# Mutating a nanobody against a bacterial BON domain-containing protein

The target, a bacterial BON domain-containing protein, has this sequence: MVVGGAAGGGYYVGKDQRSVGQISDDTAITARINSHYLRDPDIKSRDIDVDTYQGVVTLHGTVPSTQALGRAIAIAKATKGVKQVVSKLSVAPGQ

The starting binder is a nanobody (VHH) with this sequence: QVQLVESGGGLVQAGGSLRLSCAASGRTDDIKTMGWFRQAPGKERESVAAIGLDVAYTHYADSVKGRFTISRDNSKNTVYLQMNSLKPEDTAVYYCAARDGFFNIYPKWYGYWGQGTQVTVSS

The predicted pose of the binder on its target:
């Protein structure tokens, strides 16, 4: 059935091996982390992209200092549902 | 390389409806999210709605919840934005966008963009 297909459908899952339930949980984890970054006065949430796969969070982008790096990772690790954090963040001083 | 083409924009009176379409072509295998952003004159481009292509999820901006519905056909190459109960504040250029990742609210993280379609809502 095509009516509202995206809202209720079984989506094509090409290369992704996760169940629909795991993907939903991973999406919720990403949203929670982004909300925490948005509220943090020392993190520019615009400069960090968060991706979650089977509870493993990967952080891409830049932060202005090693202190901000540590805080971004700590926030992700403390977020409900997170099993592991992989940081691919770079420090770009003077931002 | 992914190409996105929007259609369905136009002029409508407040309270009216429009349906936007975005057709994707090219190397779409890795696209995980498609969505709509909008930009009014003098304002920053903002997220409107997004839909997962490999996961059944949707996201809506608070300003459009209950009025707009994002959907896609089963082929996963076309997404739609049904816009009901339109307000003058909805006037903007609407852009289709796509990325290889889950929803992100910020435009900078989207690698593919359409050219935009104008929606004008008169009072």
């Amino acid at each position: 059935m095509v009516v509202g297909g995206a809202a209720g459908g079984g989506y094509y899952v090409g290369k992704d091996q996760r169940s629909v339930g795991q993907i939903s949980d991973d999406t919720a984890i990403t949203a929670r982390i982004n909300s925490h970054y948005l509220r943090d006065p020392d993190i520019k949430s615009r400069d960090i992209d968060v991706d979650t796969y089977q509870g493993v969070v990967t952080l891409h982008g830049t932060v202005p200092s090693t202190q901000a790096l540590g805080r971004a990772i700590a926030i992700a690790k403390a977020t409900k549902g997170v099993k592991q954090v992989v940081s691919k963040l770079s420090v770009a001083p003077g931002q | 390389q992914v190409q996105l083409v929007e259609s369905g924009g136009g002029l409508v009176q407040a309270g009216g409806s429009l349906r936007l379409s975005c057709a994707a072509s090219g190397r779409t295998d890795d696209i995980k999210t498609m969505g709509w952003f909008r930009q009014a004159p003098g304002k920053e481009r903002e997220s409107v709605a997004a839909i997962g292509l490999d996961v059944a999820y949707t996201h809506y901006a608070d300003s459009v919840k209950g009025r707009f519905t994002i959907s896609r056909d089963n082929s996963k190459n076309t997404v739609y934005l049904q816009m009901n109960s339109l307000k003058p504040e909805d006037t903007a250029v609407y852009y289709c966008a796509a990325r290889d990742g889950f929803f992100n609210i910020y435009p900078k993280w989207y690698g593919y963009w359409g050219q935009g379609t104008q929606v004008t809502v008169s009072s």

The site combines helices, a strand running from target I48 to T52, and loops near the target's N-terminus. The nanobody's third binding loop, CDR3, meets the largely polar stretch from target S45 to D49, while CDR2 rests against target Y11, I23 and T27. Residues are numbered sequentially along each chain, without an antibody numbering scheme.

All structures and effects on binding described here are computed predictions, and none has been measured. Each variant is made from and compared with the best design so far, called the template.

1. Changing I to D at position 51 and Y to R at position 106 is expected to reduce affinity. In the template, binder I51 in CDR2 only grazes target Y11, while binder Y106 in CDR3 hydrogen-bonds to target S45 and lies against S45 and R46. An arginine might be repelled by target R46, but the variant has no reliably modelled pose, and either mutation could be responsible. Neither is kept.

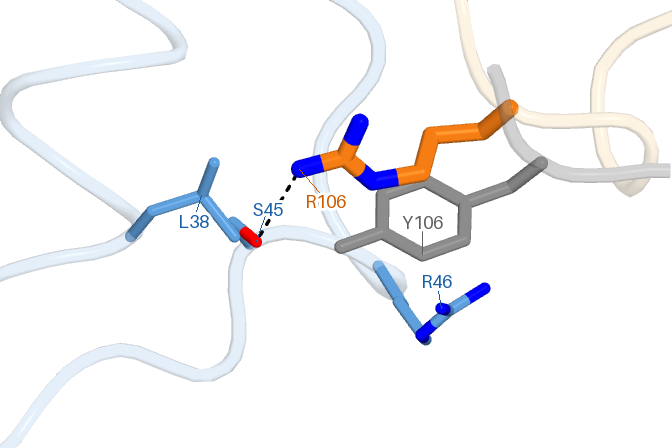
Y to R at position 106, with the old side chain in gray, the new one in orange, and target L38, S45 and R46 in blue. These views use one predicted model apiece and draw its polar contacts as dashes; the text goes by what most predictions agree on, which may be fewer bonds.

2. Two CDR2 mutations, L to I at position 53 and A to L at position 56, leave predicted binding about the same. Position 53 loses its light contact with target Y11 and Y12. Position 56 stops resting on target Y11 and instead brushes V3, A6 and A7 as the pose shifts. This rearrangement along the target's N-terminal region brings no evident advantage, and the template stays.

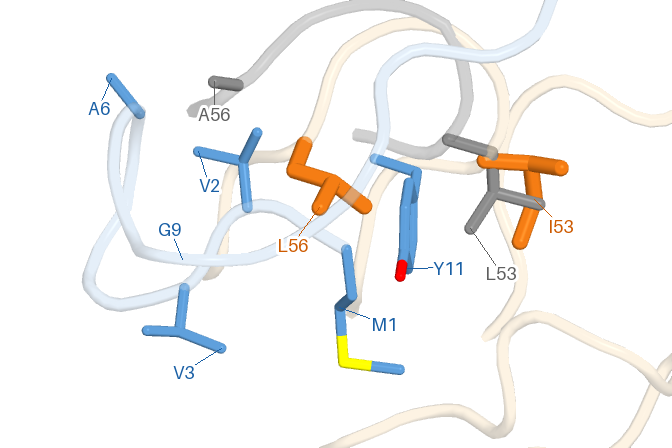
L to I at position 53 and A to L at position 56, with target residues including V3, A6 and Y11.

3. Mutating D to L at position 54 is predicted to boost binding. The original CDR2 aspartate sits close to target D16, another negative charge, whereas the leucine makes nonpolar contact with target V13. The gain plausibly comes from exchanging a repulsion for hydrophobic packing. This variant becomes the template.

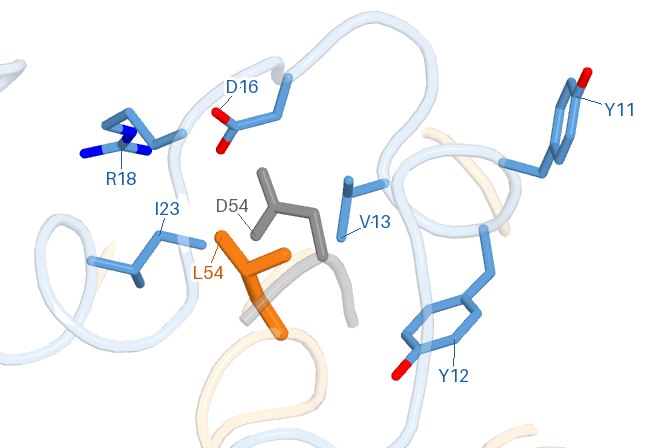
D to L at position 54, with target residues including V13, D16 and I23.

4. Together, D to S at position 29 and G to I at position 52 are expected to enhance affinity. In CDR1, packing by D29 against target Y12 gives way to a glancing contact between S29 and target V13. In CDR2, the glycine has no lasting contact, but the isoleucine reaches T27 on a target helix. The pose shifts, and a backbone hydrogen bond between binder T58 and target V2 disappears. Added packing on the helix may outweigh these losses, though neither mutation can be credited alone. Both are carried forward.

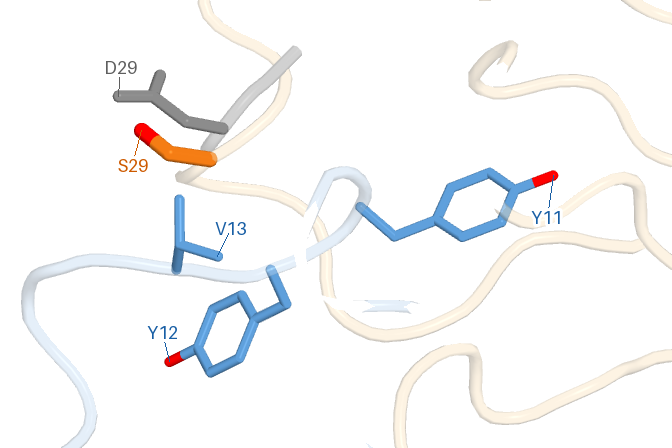
D to S at position 29, beside target Y11, Y12 and V13.

5. Predicted affinity is essentially unchanged by I to F at position 31. Neither side chain at this CDR1 position stays in contact with the target, so the larger ring apparently adds nothing to the interface. The template retains isoleucine.

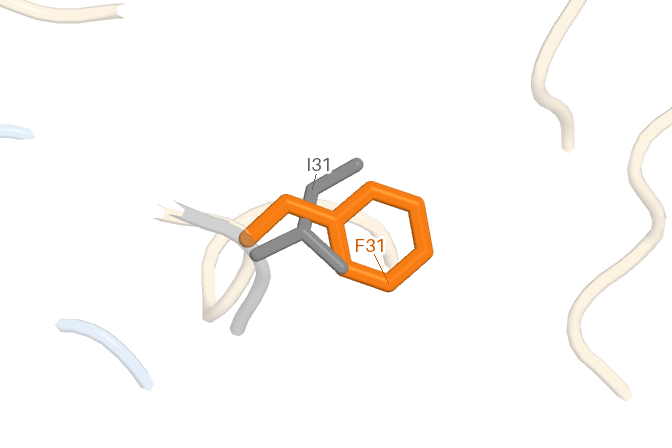
I to F at position 31, with the old binder overlaid on the new pose and no target residue near enough to draw.

6. Changing F to D at position 102 is predicted to boost binding greatly. The CDR3 phenylalanine lies against target D26, T27 and T30. The aspartate still touches T30 but also hydrogen-bonds to it and to the backbone of target T52, while its own backbone bonds to target D51. Elsewhere, binder L54 gains contact with target D16, and binder V55 with target V20. A short hydrogen-bond acceptor seems to suit this polar spot between helix and strand, enough to offset the nearby negative charge of D51. The variant is the new template.

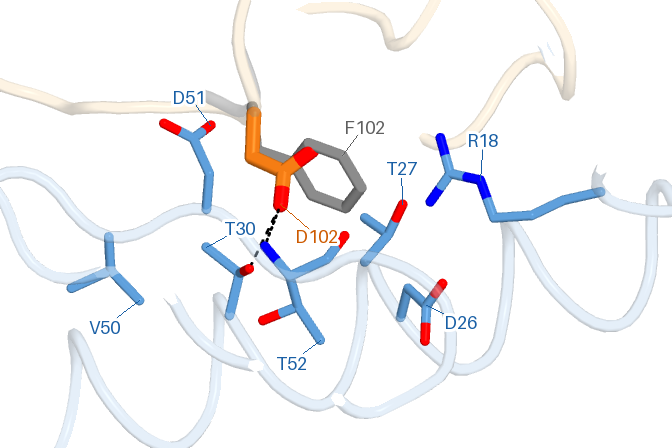
F to D at position 102, among target residues including D26, T27, T30, D51 and T52.

7. Combining L to Y at position 54 with D to G at position 102 is expected to reduce affinity sharply. Position 54 moves from target D16 and I23 to Y11 and V13. Glycine loses the aspartate's hydrogen bonds and merely skims target D51. The pose shifts, bringing binder W109 against target G61. The lost bonds are a likely cause, although the tyrosine may contribute, and both mutations are dropped.

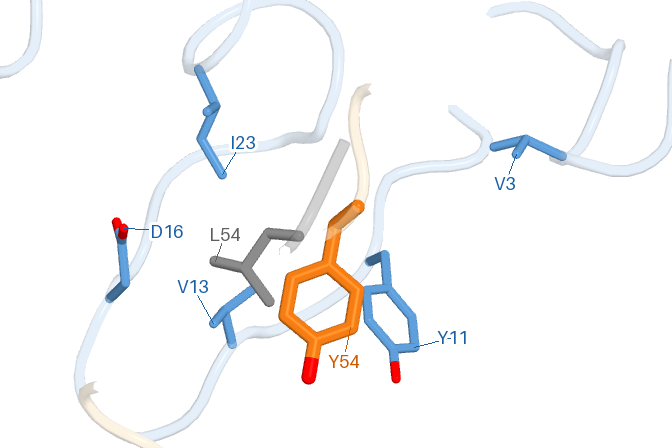
L to Y at position 54, with target residues including Y11, V13, D16 and I23.

8. G to A at position 101, paired with D to N at position 102, is predicted to diminish binding greatly. Position 101 makes only faint contact with target D51 before and after. Asparagine, though close to aspartate in shape, rests on target T30 without the hydrogen bonds to T30, D51 and T52. This points to position 102, but alanine could also restrict the loop's backbone. The template is unchanged.

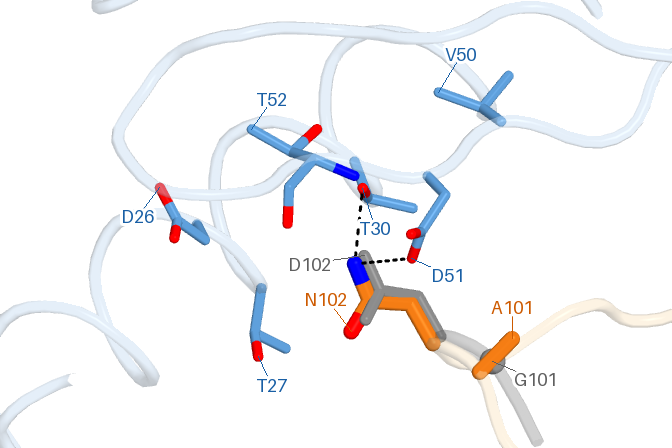
G to A at position 101 and D to N at position 102, near target T30, D51 and T52.

9. With Y to T at position 106 and K to W at position 108, affinity is expected to fall. Threonine keeps contact with target R46 but loses the hydrogen bond and packing with S45. Tryptophan lies against target R46 and D47 and bonds to the R46 backbone, at the cost of lysine's salt bridge to D47. In the shifted pose, binder W109 exchanges target D47 for G61, and binder L54 leaves target D16. The new contacts apparently do not repay those lost, and the pair is discarded.

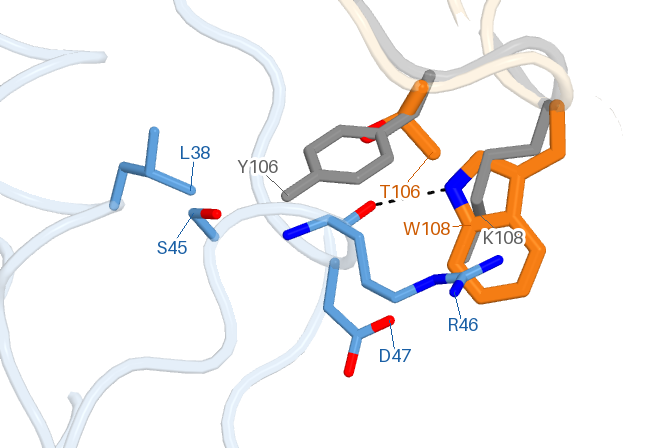
Y to T at position 106 and K to W at position 108, with target L38, S45, R46 and D47.

10. The single mutation Y to H at position 106 is predicted to diminish binding. Histidine preserves the hydrogen bond to target S45 and the packing against S45 and R46, and even adds a bond to the R46 backbone. The contacts therefore do not explain the loss. Tyrosine stays.

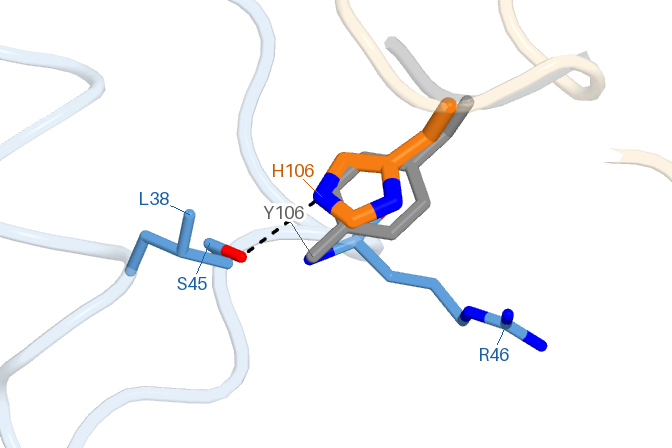
Y to H at position 106, beside target L38, S45 and R46.

11. Mutating D to S at position 30 has little effect on expected affinity. The CDR1 aspartate forms a salt bridge with target K15, whereas serine just brushes target Y11. The bridge seems to contribute little, as is common when charged groups can be satisfied equally well by water. The mutation is not adopted.

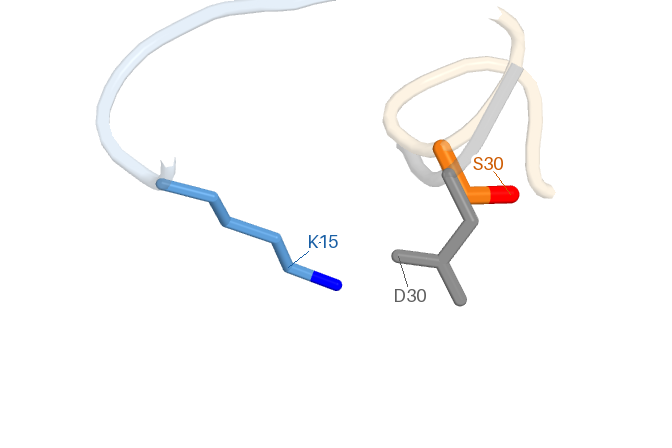
D to S at position 30, with target K15.

12. Predicted binding holds about level after Y to N at position 57. The CDR2 tyrosine leans on target T27, while asparagine hydrogen-bonds to target S24 and T27. These small hydroxyl-bearing helix residues appear to accept either packing or polar contact. The template keeps tyrosine.

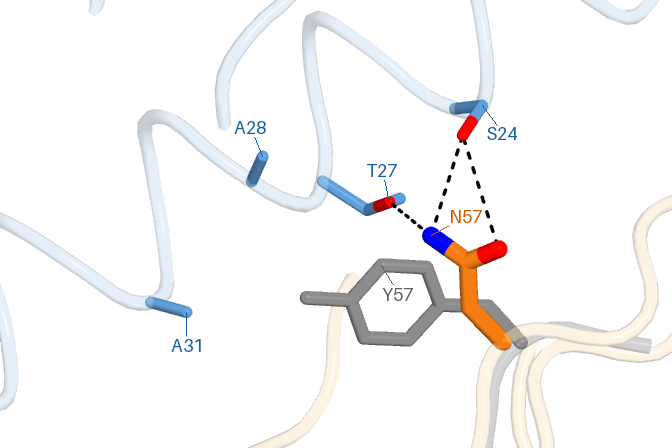
Y to N at position 57, alongside target S24, T27, A28 and A31.

13. Changing D to I at position 102 is expected to reduce affinity greatly. Isoleucine sits against target D26, T27 and T30, much as the original phenylalanine does, and the hydrogen bonds to target T30, D51 and T52 are gone. With no other mutation present, the result suggests that hydrophobic packing cannot replace those bonds. The variant is set aside.

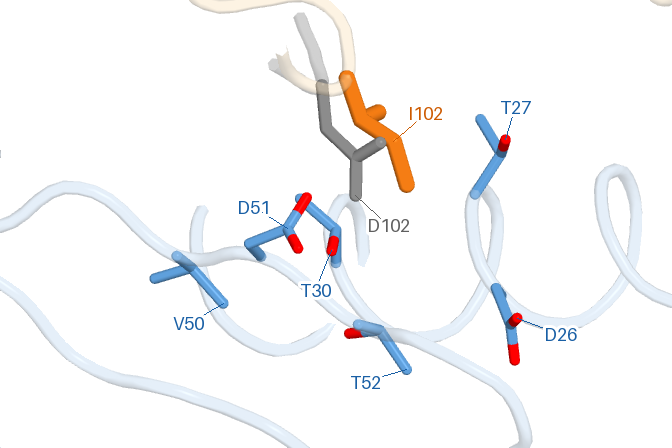
D to I at position 102, with target residues including D26, T27, T30 and T52.

14. D to W at position 102 and N to D at position 104 are together predicted to diminish binding severely. In the template, binder D102 links the target's helix and strand, and binder N104 hydrogen-bonds to target D49. The variant cannot be placed with confidence, so its contacts are unknown. Tryptophan may be too bulky, and the new aspartate may be repelled by target D49. Neither is retained.

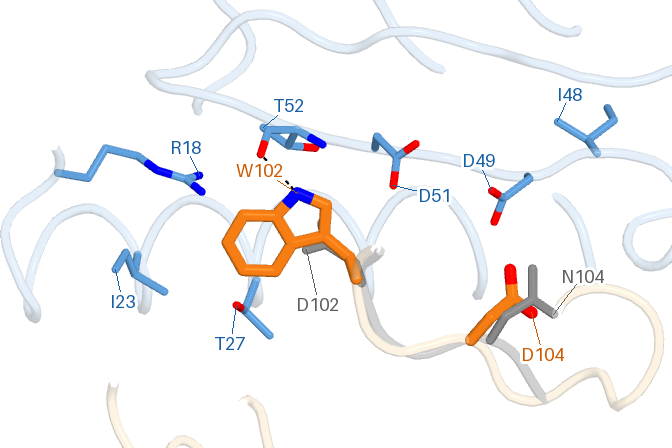
D to W at position 102 and N to D at position 104, with target residues including T27, D49, D51 and T52.

15. Pairing V to M at position 55 with F to I at position 103 leaves expected affinity much as it is. In CDR2, position 55 keeps contact with target I23 and trades V20 for S24. In CDR3, either residue at 103 only grazes target T30 and N34. Binder R99 gains a salt bridge to target D51, with no evident net benefit. Both positions seem to tolerate another hydrophobic residue, and the template stands.

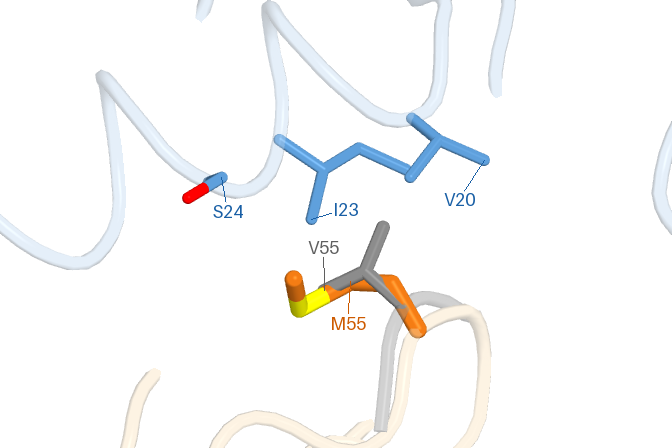
V to M at position 55, next to target V20, I23 and S24.

16. R to N at position 99, combined with D to T at position 102, is expected to reduce affinity steeply. The shorter, neutral asparagine loses arginine's salt bridge to target D49 and finds no stable partner. Threonine touches target T30 but, despite its hydroxyl, makes none of the aspartate's hydrogen bonds. Either CDR3 loss could matter, and both mutations are rejected.

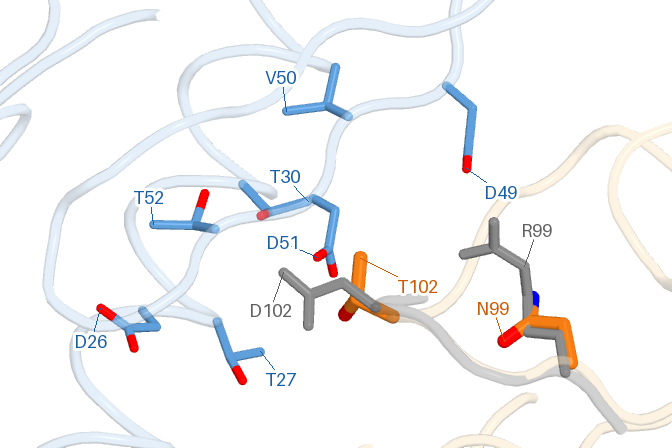
R to N at position 99 and D to T at position 102, with target residues including T30, D49, D51 and T52.

17. On its own, D to N at position 102 is predicted to diminish binding greatly. Asparagine again rests on target T30 without the hydrogen bonds. Binder L54 loses contact with target D16, and binder N74 gains a backbone hydrogen bond with target G10. A large loss thus occurs without the alanine of variant 8. Asparagine replaces an acceptor oxygen with a donor group and removes the charge, so the site probably depends on the carboxylate itself. The template keeps aspartate.

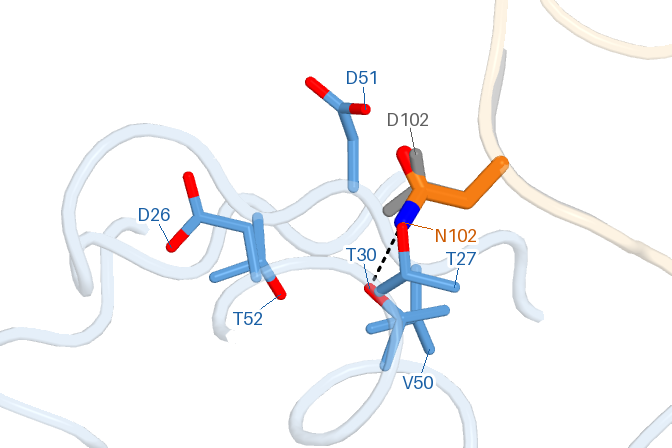
D to N at position 102, near target T30, D51 and T52.

The best design overall is variant 6: QVQLVESGGGLVQAGGSLRLSCAASGRTSDIKTMGWFRQAPGKERESVAAIILLVAYTHYADSVKGRFTISRDNSKNTVYLQMNSLKPEDTAVYYCAARDGDFNIYPKWYGYWGQGTQVTVSS

It carries D to S at position 29, G to I at position 52, D to L at position 54 and F to D at position 102. Its interface is modelled with confidence, and it is predicted to bind far better than the starting nanobody.

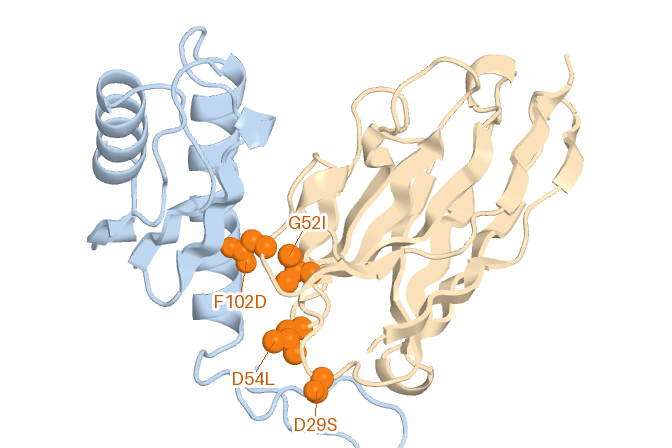
The whole final complex, with the target in pale blue, the binder in pale orange and the side chains that differ from the start as orange spheres.

Against this target, the predictions favor above all an aspartate at binder position 102, hydrogen-bonding across target T30, D51 and T52. Phenylalanine, isoleucine and asparagine each fare far worse there, as do paired mutations that include glycine, threonine or tryptophan.

The favored CDR3 also complements the target's charged stretch, with binder R99 and N104 meeting target D49, binder K108 pairing with target D47, and binder W109 covering target D47 to D49. Framework E44 adds a salt bridge to target R46. Support for these is less direct, since positions 99, 104 and 108 change only alongside others, and 44 and 109 never change. At binder position 106, against target S45 and R46, tyrosine is preferred to histidine, and variants containing arginine or threonine also fare worse.

In CDR2, the predictions favor leucine at 54, near target D16 and I23, and probably isoleucine at 52 against target T27, though its gain is shared with serine at 29. Binder positions 30, 31, 53, 55, 56, 57 and 103 tolerate the replacements tried. The predictions argue against placing an acid next to target D16, giving up the CDR3 salt bridges and, most strongly, removing the carboxylate at position 102.